Mutational Analysis of a Minibinder against an XRE Family Transcriptional Regulator

The target was an XRE family transcriptional regulator from an Elusimicrobiota bacterium.

Target sequence: MDTLAGQVGKNIRRYRMARRLSQEQLSERVDIHYTFLGHIERGNRLPSLNTLCRLAQALRVPISAFLKGISQTVPHLDP

Starting minibinder sequence: MSKSEKLVEAAKAFLKRLKKVAPDDPLIDPIAEFVIIVFKNYPKESGEVLLALVRNYKKEIKKNPKLKKEVRKMLKLAEGLSEEEKKEIKEVIK

Here is the predicted structure of the unmutated complex.
Amino acid sequence: MDTLAGQVGKNIRRYRMARRLSQEQLSERVDIHYTFLGHIERGNRLPSLNTLCRLAQALRVPISAFLKGISQTVPHLDP
Amino acid sequence: MSKSEKLVEAAKAFLKRLKKVAPDDPLIDPIAEFVIIVFKNYPKESGEVLLALVRNYKKEIKKNPKLKKEVRKMLKLAEGLSEEEKKEIKEVIK
């Protein structure tokens, strides 16, 4: 992926899969339609910054984790 | 100052003012983190992120000349915006 949307989408998918969440489960948690999450993960669209924040919160990562080249353990999340 | 440093400085000024006009928005701090990382480390992606920032805070920007000023600075420095995208931003800061 050569685009920001592609890089962000790939990272969202990676963290979603690491949490063992379906697209439907994650989209429900952040109040978006699962088909829109599919578009986000495939890099077809960069979501709004508010949506990115909600995704980061739901996946318990800092929003910076969605940027290429950054891979971090989630330091402060409790269930 | 380098082009990237000027872009980061304008973004910081914008986000600092935005916190004053929307003090109850809990998302400004994480948004600031994302924007500043992109502008500092991924300058080729800065145009797309500037557009996302303007879209997210269009109402606040339209009402505040100091926010418009910082967007105008960022628009001059950001990379990768199409002519259509530049026009969209210019309408907001008009």
């Amino acid at each position: 992926m050569d685009t920001l949307a592609g890089q962000v989408g790939k990272n969202i998918r990676r963290y979603r899969m690491a949490r063992r969440l379906s697209q439907e489960q994650l989209s429900e948690r952040v109040d978006i339609h699962y088909t829109f999450l599919g578009h986000i993960e495939r890099g077809n669209r960069l979501p709004s910054l508010n949506t990115l924040c909600r995704l980061a919160q739901a996946l318990r990562v800092p929003i910076s984790a969605f940027l290429k080249g950054i891979s971090q353990t989630v330091p402060h999340l409790d269930p | 100052m380098s082009k990237s440093e000027k872009l980061v400085e304008a973004a910081k000024a914008f986000l600092k003012r935005l916190k004053k006009v929307a003090p109850d928005d809990p998302l400004i701090d994480p948004i600031a983190e994302f924007v500043i990382i992109v502008f500092k480390n991924y300058p080729k992606e800065s145009g797309e992120v500037l557009l996302a920032l303007v879209r997210n805070y269009k109402k606040e920007i339209k009402k505040n000349p100091k926010l418009k000023k910082e967007v105008r600075k960022m628009l001059k420095l950001a990379e990768g915006l199409s002519e259509e995208e530049k026009k969209e931003i210019k309408e907001v800061i008009k």

All structures and effects on binding were computed rather than measured, and are best read as plausible estimates.

(1) The first candidate introduced Phe34→Asp/Tyr42→His into the starting design, the initial parent sequence, and was strongly disfavored by the calculation. Binder Phe34, in helix 2, had rested against target Leu49, Leu52, Ile63 and Leu67, whereas the binder's loop residue Tyr42 only grazed target Leu67. The candidate could not be placed reliably on the target. A carboxylate facing hydrophobic side chains was the likelier cause, although the two mutations were not separated.

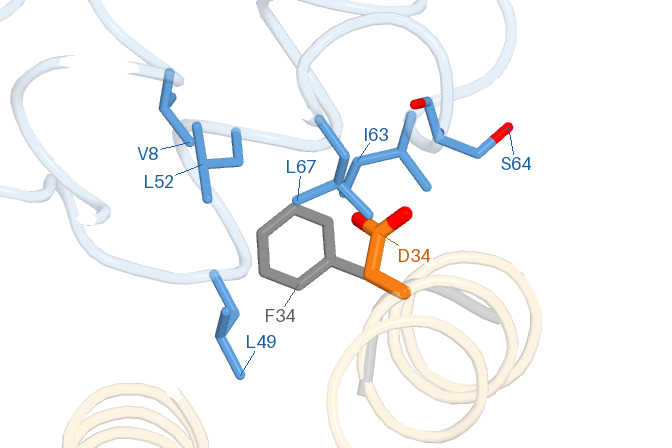
Phe34→Asp overlaid on the parent pose, with the old side chain in gray, the new one in orange, and target residues including Leu49, Leu52, Ile63 and Leu67 in blue. These views use one predicted model apiece and draw its polar contacts as dashes; the discussion ignores those that don't recur across predictions.

(2) Val38→Leu made the modelled interaction much weaker. In the parent sequence, this helix 2 valine lay against target Leu67; with leucine, no dependable binding arrangement emerged. Since both residues are hydrophobic, the position appeared sensitive to shape, perhaps having too little room for the longer side chain.

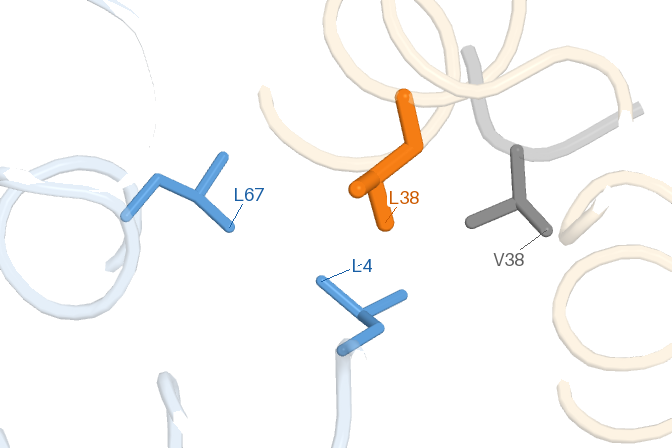
Val38→Leu beside target Leu4 and Leu67.

(3) The candidate carrying Phe34→Leu/Ala52→Met scored far below the parent sequence. It removed the aromatic ring from the target's hydrophobic patch and enlarged a helix 3 alanine that sat against target Leu49. Its placement was too uncertain to assign new contacts, and this comparison alone could not divide the loss between the mutations.

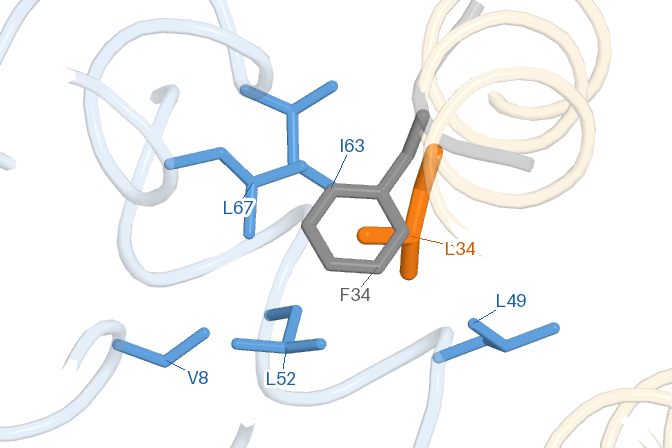
Phe34→Leu with target Val8, Leu49, Leu52, Ile63 and Leu67.

(4) For Pro30→Ser, in helix 2, the predicted effect was strongly negative. Proline had lain against target Cys53, while serine only brushed Cys53 and Ile63. The binder shifted: its Val38 and Glu45 gained contacts with target Leu4 and Thr3, respectively, and its Leu27 and Ile37 lost those with target Asn50 and Ser64. The rigid proline may therefore have helped to set how the helix met the target.

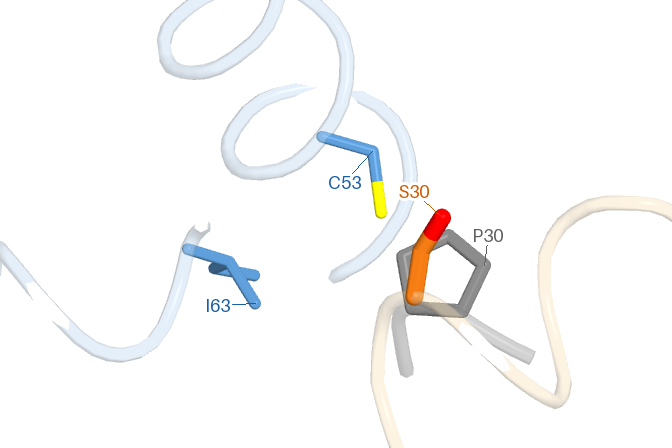
Pro30→Ser near target Cys53 and Ile63.

(5) The modelled interaction became weaker with Glu33→Asp. From helix 2, glutamate had leaned on target Ile63 and formed a hydrogen bond with target Ser64, but aspartate kept no consistent contact. The charge was unchanged, which suggested that shortening the side chain by a methylene group left it unable to reach these partners.

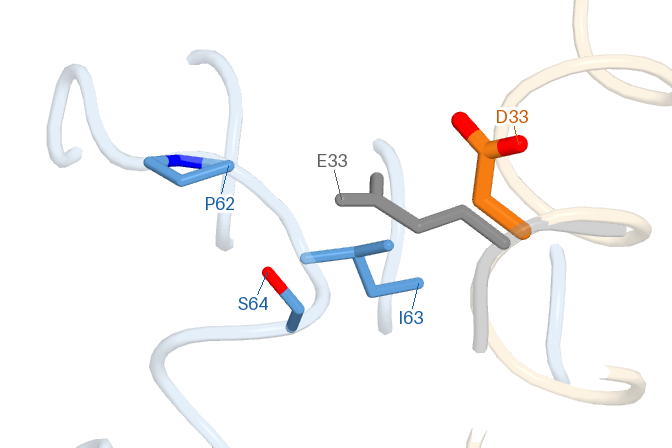
Glu33→Asp with target Pro62, Ile63 and Ser64.

(6) The calculation heavily disfavored Phe34→Glu. The ring's contacts with target Leu49, Leu52, Ile63 and Leu67 gave way to a complex with no well-defined geometry. As a single mutation, this showed that an acidic residue here was enough to disrupt the prediction, presumably because burying a charge among nonpolar groups costs hydration and offers no compensating partner.

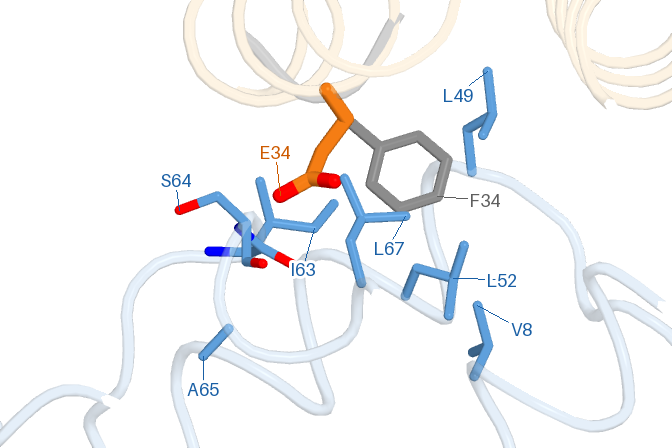
Phe34→Glu overlaid on the parent pose, among target residues including Leu49, Leu52, Ile63 and Leu67.

(7) Phe34→Leu/Asn56→Trp had a large negative predicted effect. Besides losing the phenylalanine ring, the binder gave up a helix 3 asparagine that hydrogen-bonded to both the backbone and the side chain of target Asn50. A bulky indole would be unlikely to reproduce that geometry, but no trustworthy placement was obtained, and the contribution of tryptophan remained unknown.

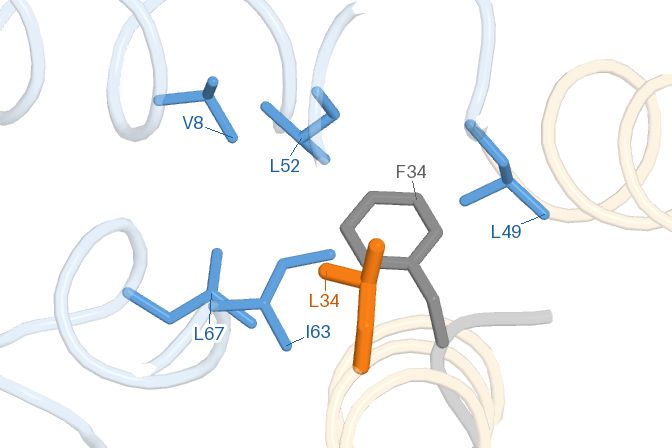
Phe34→Leu facing target Val8, Leu49, Leu52, Ile63 and Leu67.

(8) With Glu33→Lys/Val35→Met, both in helix 2, the candidate scored far below the parent sequence. The first mutation reversed the charge of the residue that engaged target Ile63 and Ser64, and the second lengthened one that only skimmed target Leu49. The binder found no reliable position, so the contacts could not show which mutation mattered more.

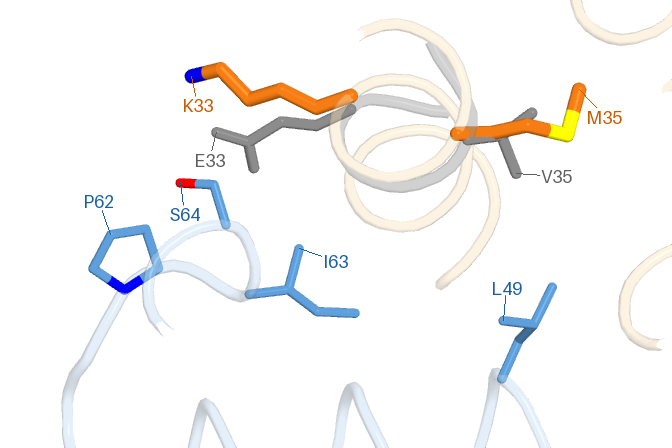
Glu33→Lys/Val35→Met overlaid on the parent pose, with target Leu49, Pro62, Ile63 and Ser64.

(9) Asn56→Ser weakened the modelled interaction. The hydrogen bonds to target Asn50 were replaced by glancing contacts with target Ser48, Leu49 and Asn50. Although serine is polar, its hydroxyl probably lay too close to the binder's helix to stand in for the amide.

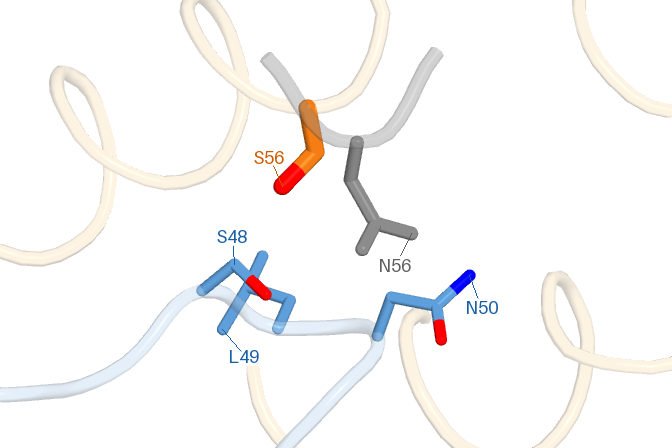
Asn56→Ser beside target Ser48, Leu49 and Asn50.

(10) Ile37→Thr/Ala52→Arg was favored by the calculation, and this candidate became the parent sequence. In helix 2, threonine kept the contact that isoleucine had made with target Leu67 but lost the one with Ser64. In helix 3, arginine retained alanine's contact with target Leu49 and extended to the target loop, lying along Leu46 and hydrogen-bonding to its backbone. Arginine suits such a site because its aliphatic stem can cover leucines while its tip donates to exposed carbonyls. It was the more plausible source of the gain, though neither mutation was tested alone.

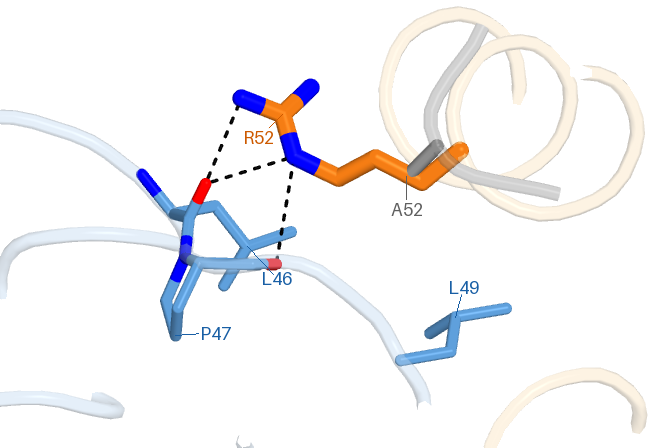
Ala52→Arg with target Leu46, Pro47 and Leu49.

(11) The candidate with Val35→Asn/Glu48→Met scored below the new parent sequence. Binder position 35 remained marginal to target Leu49, while methionine in helix 3 kept glutamate's contact with target Leu46 and added Leu4. Binder Glu45 also reached target Thr3. However, the binder lost the contact of Leu27 with target Asn50, that of Pro30 with target Cys53, and the hydrogen bond from Asn56 to the target Asn50 side chain. Gains at one end of the interface seemed not to offset losses at the other.

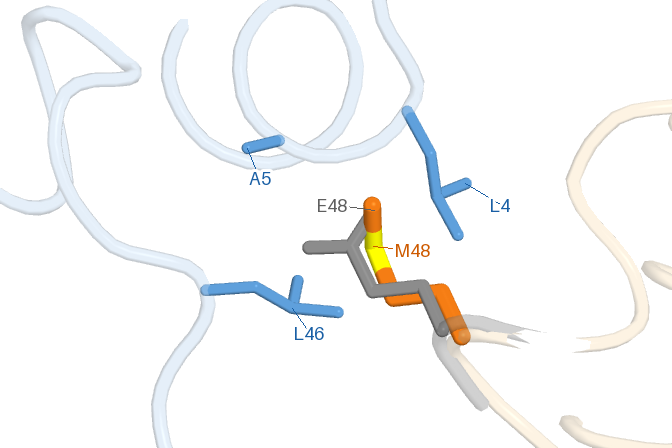
Glu48→Met near target Leu4, Ala5 and Leu46.

(12) Ile31→Gly left the modelled interaction far weaker. This helix 2 isoleucine had covered target Leu49 and Cys53, whereas glycine scarcely reached Cys53. Binder Val35 came into contact with target Leu49, but binder Arg52 lost it. Removing the side chain probably opened a gap in the hydrophobic interface, and the flexibility of glycine may also have loosened the helix.

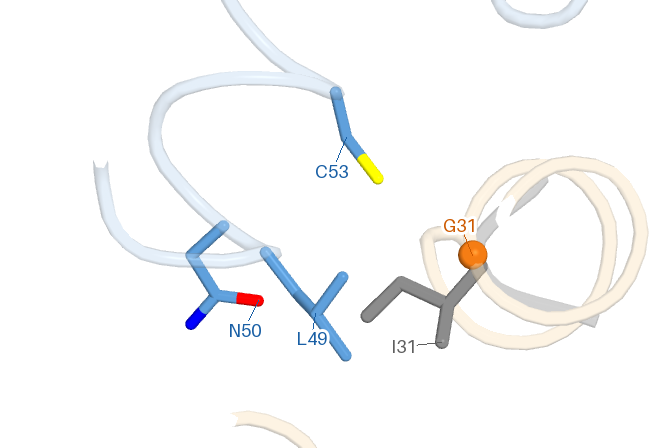
Ile31→Gly with target Leu49, Asn50 and Cys53.

(13) The predicted effect of Thr37→Arg was positive, and the mutation was carried forward. Arginine kept the contact with target Leu67 and recovered the one with Ser64, consistent with a longer side chain covering more of that target helix. Elsewhere, binder Tyr42 settled against target Leu4 and binder Asn56 against target Leu49, while binder Leu27 and Pro30 drew away from target Asn50 and Cys53. The proline contact thus appeared dispensable, implying that its loss alone did not explain candidate 4.

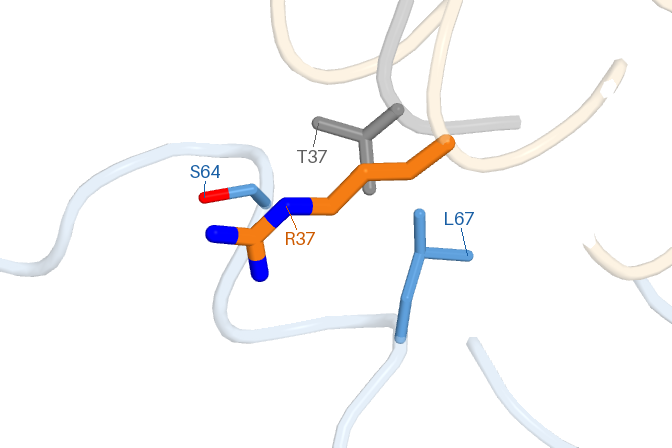
Thr37→Arg beside target Ser64 and Leu67.

(14) Phe34→Leu, made alone in the updated parent sequence, was strongly disfavored by the calculation. Leucine still met target Ile63 and Leu67 but no longer reached target Leu49 or Leu52, and binder Asn56 also lost target Leu49. Renewed contacts by binder Leu27, Pro30 and Glu33 did not compensate. The site seemed to require a side chain broad enough to span the patch, so this mutation may have sufficed to explain candidates 3 and 7.

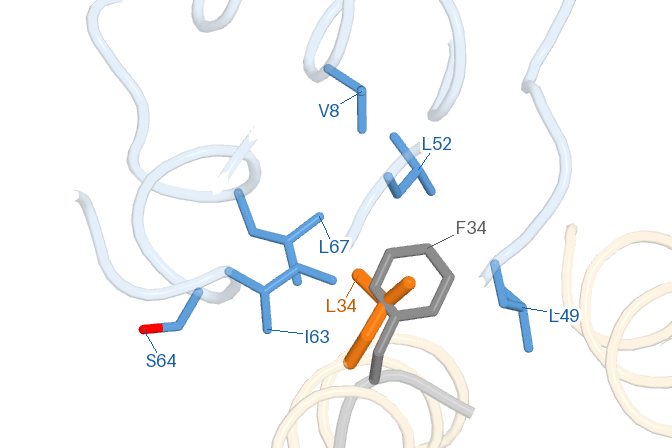
Phe34→Leu among target residues including Leu49, Leu52, Ile63 and Leu67.

(15) Arg52→Gly/Asn56→Gln scored below the parent sequence. Binder Arg52 had by now been hydrogen-bonding to the backbone of target Leu46 and Pro47 and lying across Leu46, Ser48 and Leu49; glycine retained only a faint contact with Leu49. Glutamine merely brushed target Leu49 and Asn50, where asparagine had rested on Leu49. Loss of the arginine's hold on the loop was the likelier explanation, although the mutations were confounded.

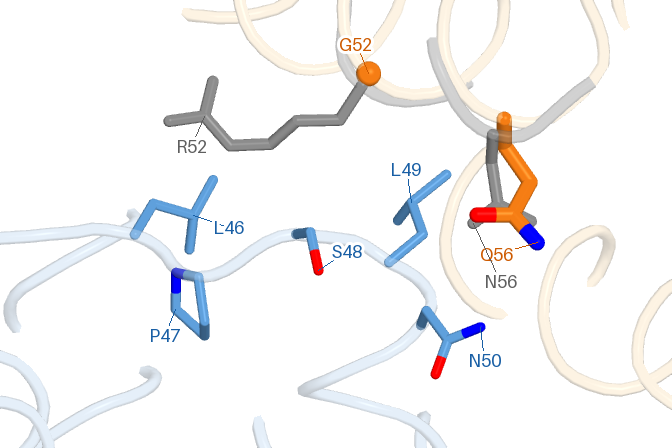
Arg52→Gly/Asn56→Gln along target Leu46, Pro47, Ser48, Leu49 and Asn50.

(16) With Phe34→Leu/Glu45→Asp, the modelled interaction became much weaker. Leucine again fell short of target Leu49 and Leu52. In the binder loop, Glu45 had contacted target Thr3 and Leu4 and hydrogen-bonded to the Leu4 backbone, but the shorter aspartate only rested against Leu4. Binder Arg37, Tyr42 and Asn56 also lost contacts, while Pro30 regained target Cys53. Because Phe34→Leu was already very costly alone, any added penalty from aspartate could not be established.

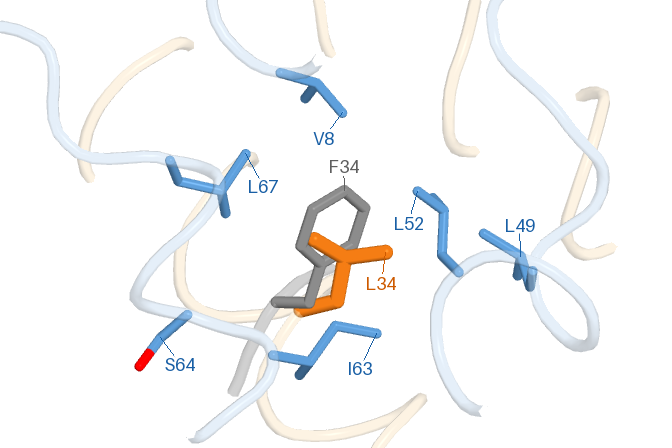
Phe34→Leu with target Val8, Leu49, Leu52, Ile63, Ser64 and Leu67.

(17) For Phe34→Met, the predicted effect was large and negative. Methionine preserved the contacts with target Leu52, Ile63 and Leu67 but missed Leu49. Binder Tyr42 and Asn56 parted from target Leu4 and Leu49, although binder Leu27 and Pro30 regained target Asn50 and Cys53. A flexible hydrophobic chain was apparently no substitute for the flat, rigid ring.

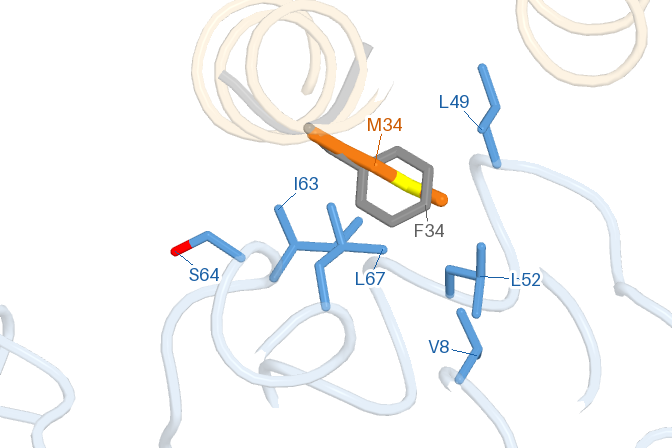
Phe34→Met facing target residues including Leu49, Leu52, Ile63 and Leu67.

(18) Val8→Ile/Asn56→Gln scored above the parent sequence, and both mutations were retained. Binder position 8, in helix 1, made no persistent target contact before or after. Glutamine kept asparagine's contact with target Leu49 and added a hydrogen bond to the Asn50 backbone, while binder Tyr42 gained target Thr3. The same glutamine had made only glancing contacts in candidate 15, so its longer reach may have been useful only with binder Arg52 in place. An indirect contribution from isoleucine could not be excluded.

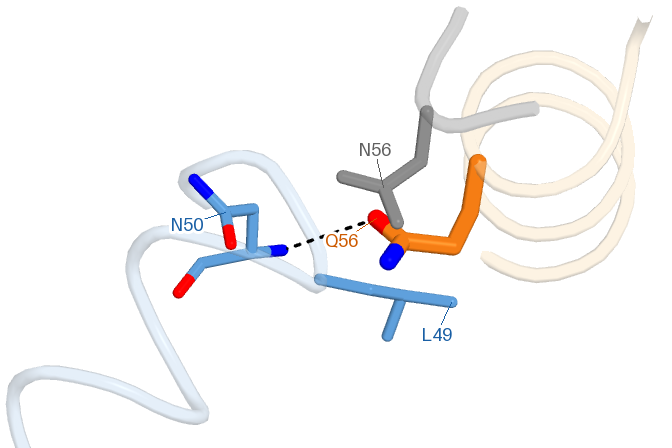
Asn56→Gln beside target Leu49 and Asn50.

(19) The calculation strongly disfavored Arg52→Phe. The ring lay across target Leu46, Pro47, Ser48 and Leu49 but could not donate arginine's hydrogen bonds to the backbone of Leu46 and Pro47. Binder Gln56 also lost its hold on target Leu49 and Asn50, and binder Glu45 lost target Thr3. Covering this loop thus seemed insufficient without polar contacts to its backbone. Since the candidate with glycine here suffered less, the ring's bulk may also have disturbed its neighbors.

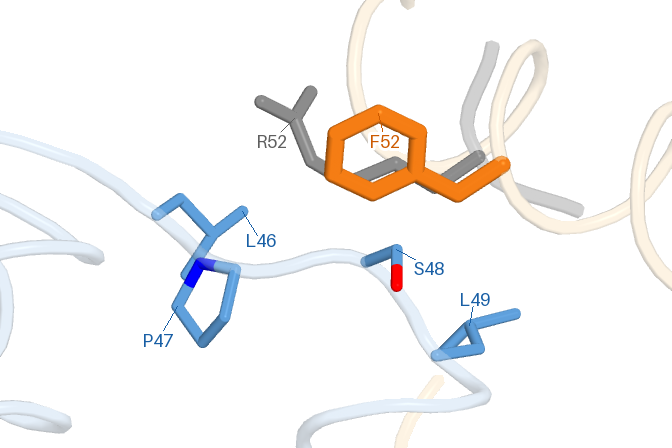
Arg52→Phe with target Leu46, Pro47, Ser48 and Leu49.

The best design overall was candidate 18, which differed from the start by Val8→Ile/Ile37→Arg/Ala52→Arg/Asn56→Gln. It scored far above the starting design, and its interface was predicted with confidence.

Final sequence: MSKSEKLIEAAKAFLKRLKKVAPDDPLIDPIAEFVIRVFKNYPKESGEVLLRLVRQYKKEIKKNPKLKKEVRKMLKLAEGLSEEEKKEIKEVIK

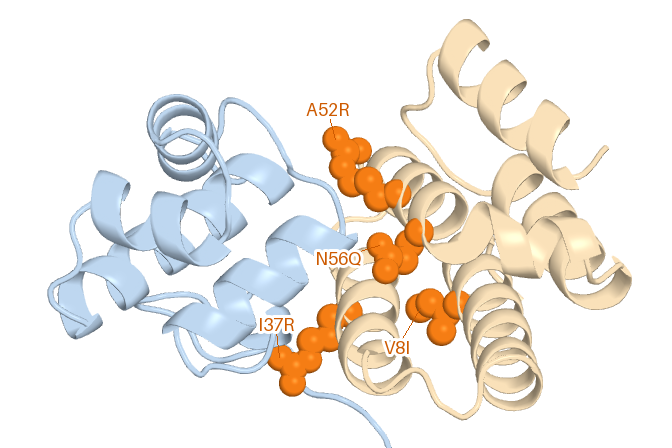
The final complex, with the target in pale blue, the binder in pale orange, and side chains that differ from the start as orange spheres.

Taken together, the predictions favored a closely fitted hydrophobic center supplied mainly by binder helix 2. Phe34 spanned target Leu49, Leu52, Ile63 and Leu67, flanked by binder Ile31 on target Leu49 and Cys53 and the compact binder Val38 on target Leu4 and Leu67. Binder Leu53, which was never varied, also contacted target Leu49.

Around this center, the calculation preferred long polar side chains on the binder: Glu33 hydrogen-bonding to target Ser64, Arg37 lying over target Ser64 and Leu67, and Arg52 bonding to the backbone of target Leu46 and Pro47. Binder Gln56, favored together with Ile8, reached the target Asn50 backbone. The binder's loop residues Tyr42 and Glu45 met target Thr3 and Leu4, although their individual importance was not isolated.

The predictions argued against acidic or nonaromatic hydrophobic replacements for binder Phe34, leucine at position 38, glycine at 31, serine in place of Pro30, shorter side chains at 33 or 56, and an exchange of Arg52 for a ring unable to donate hydrogen bonds.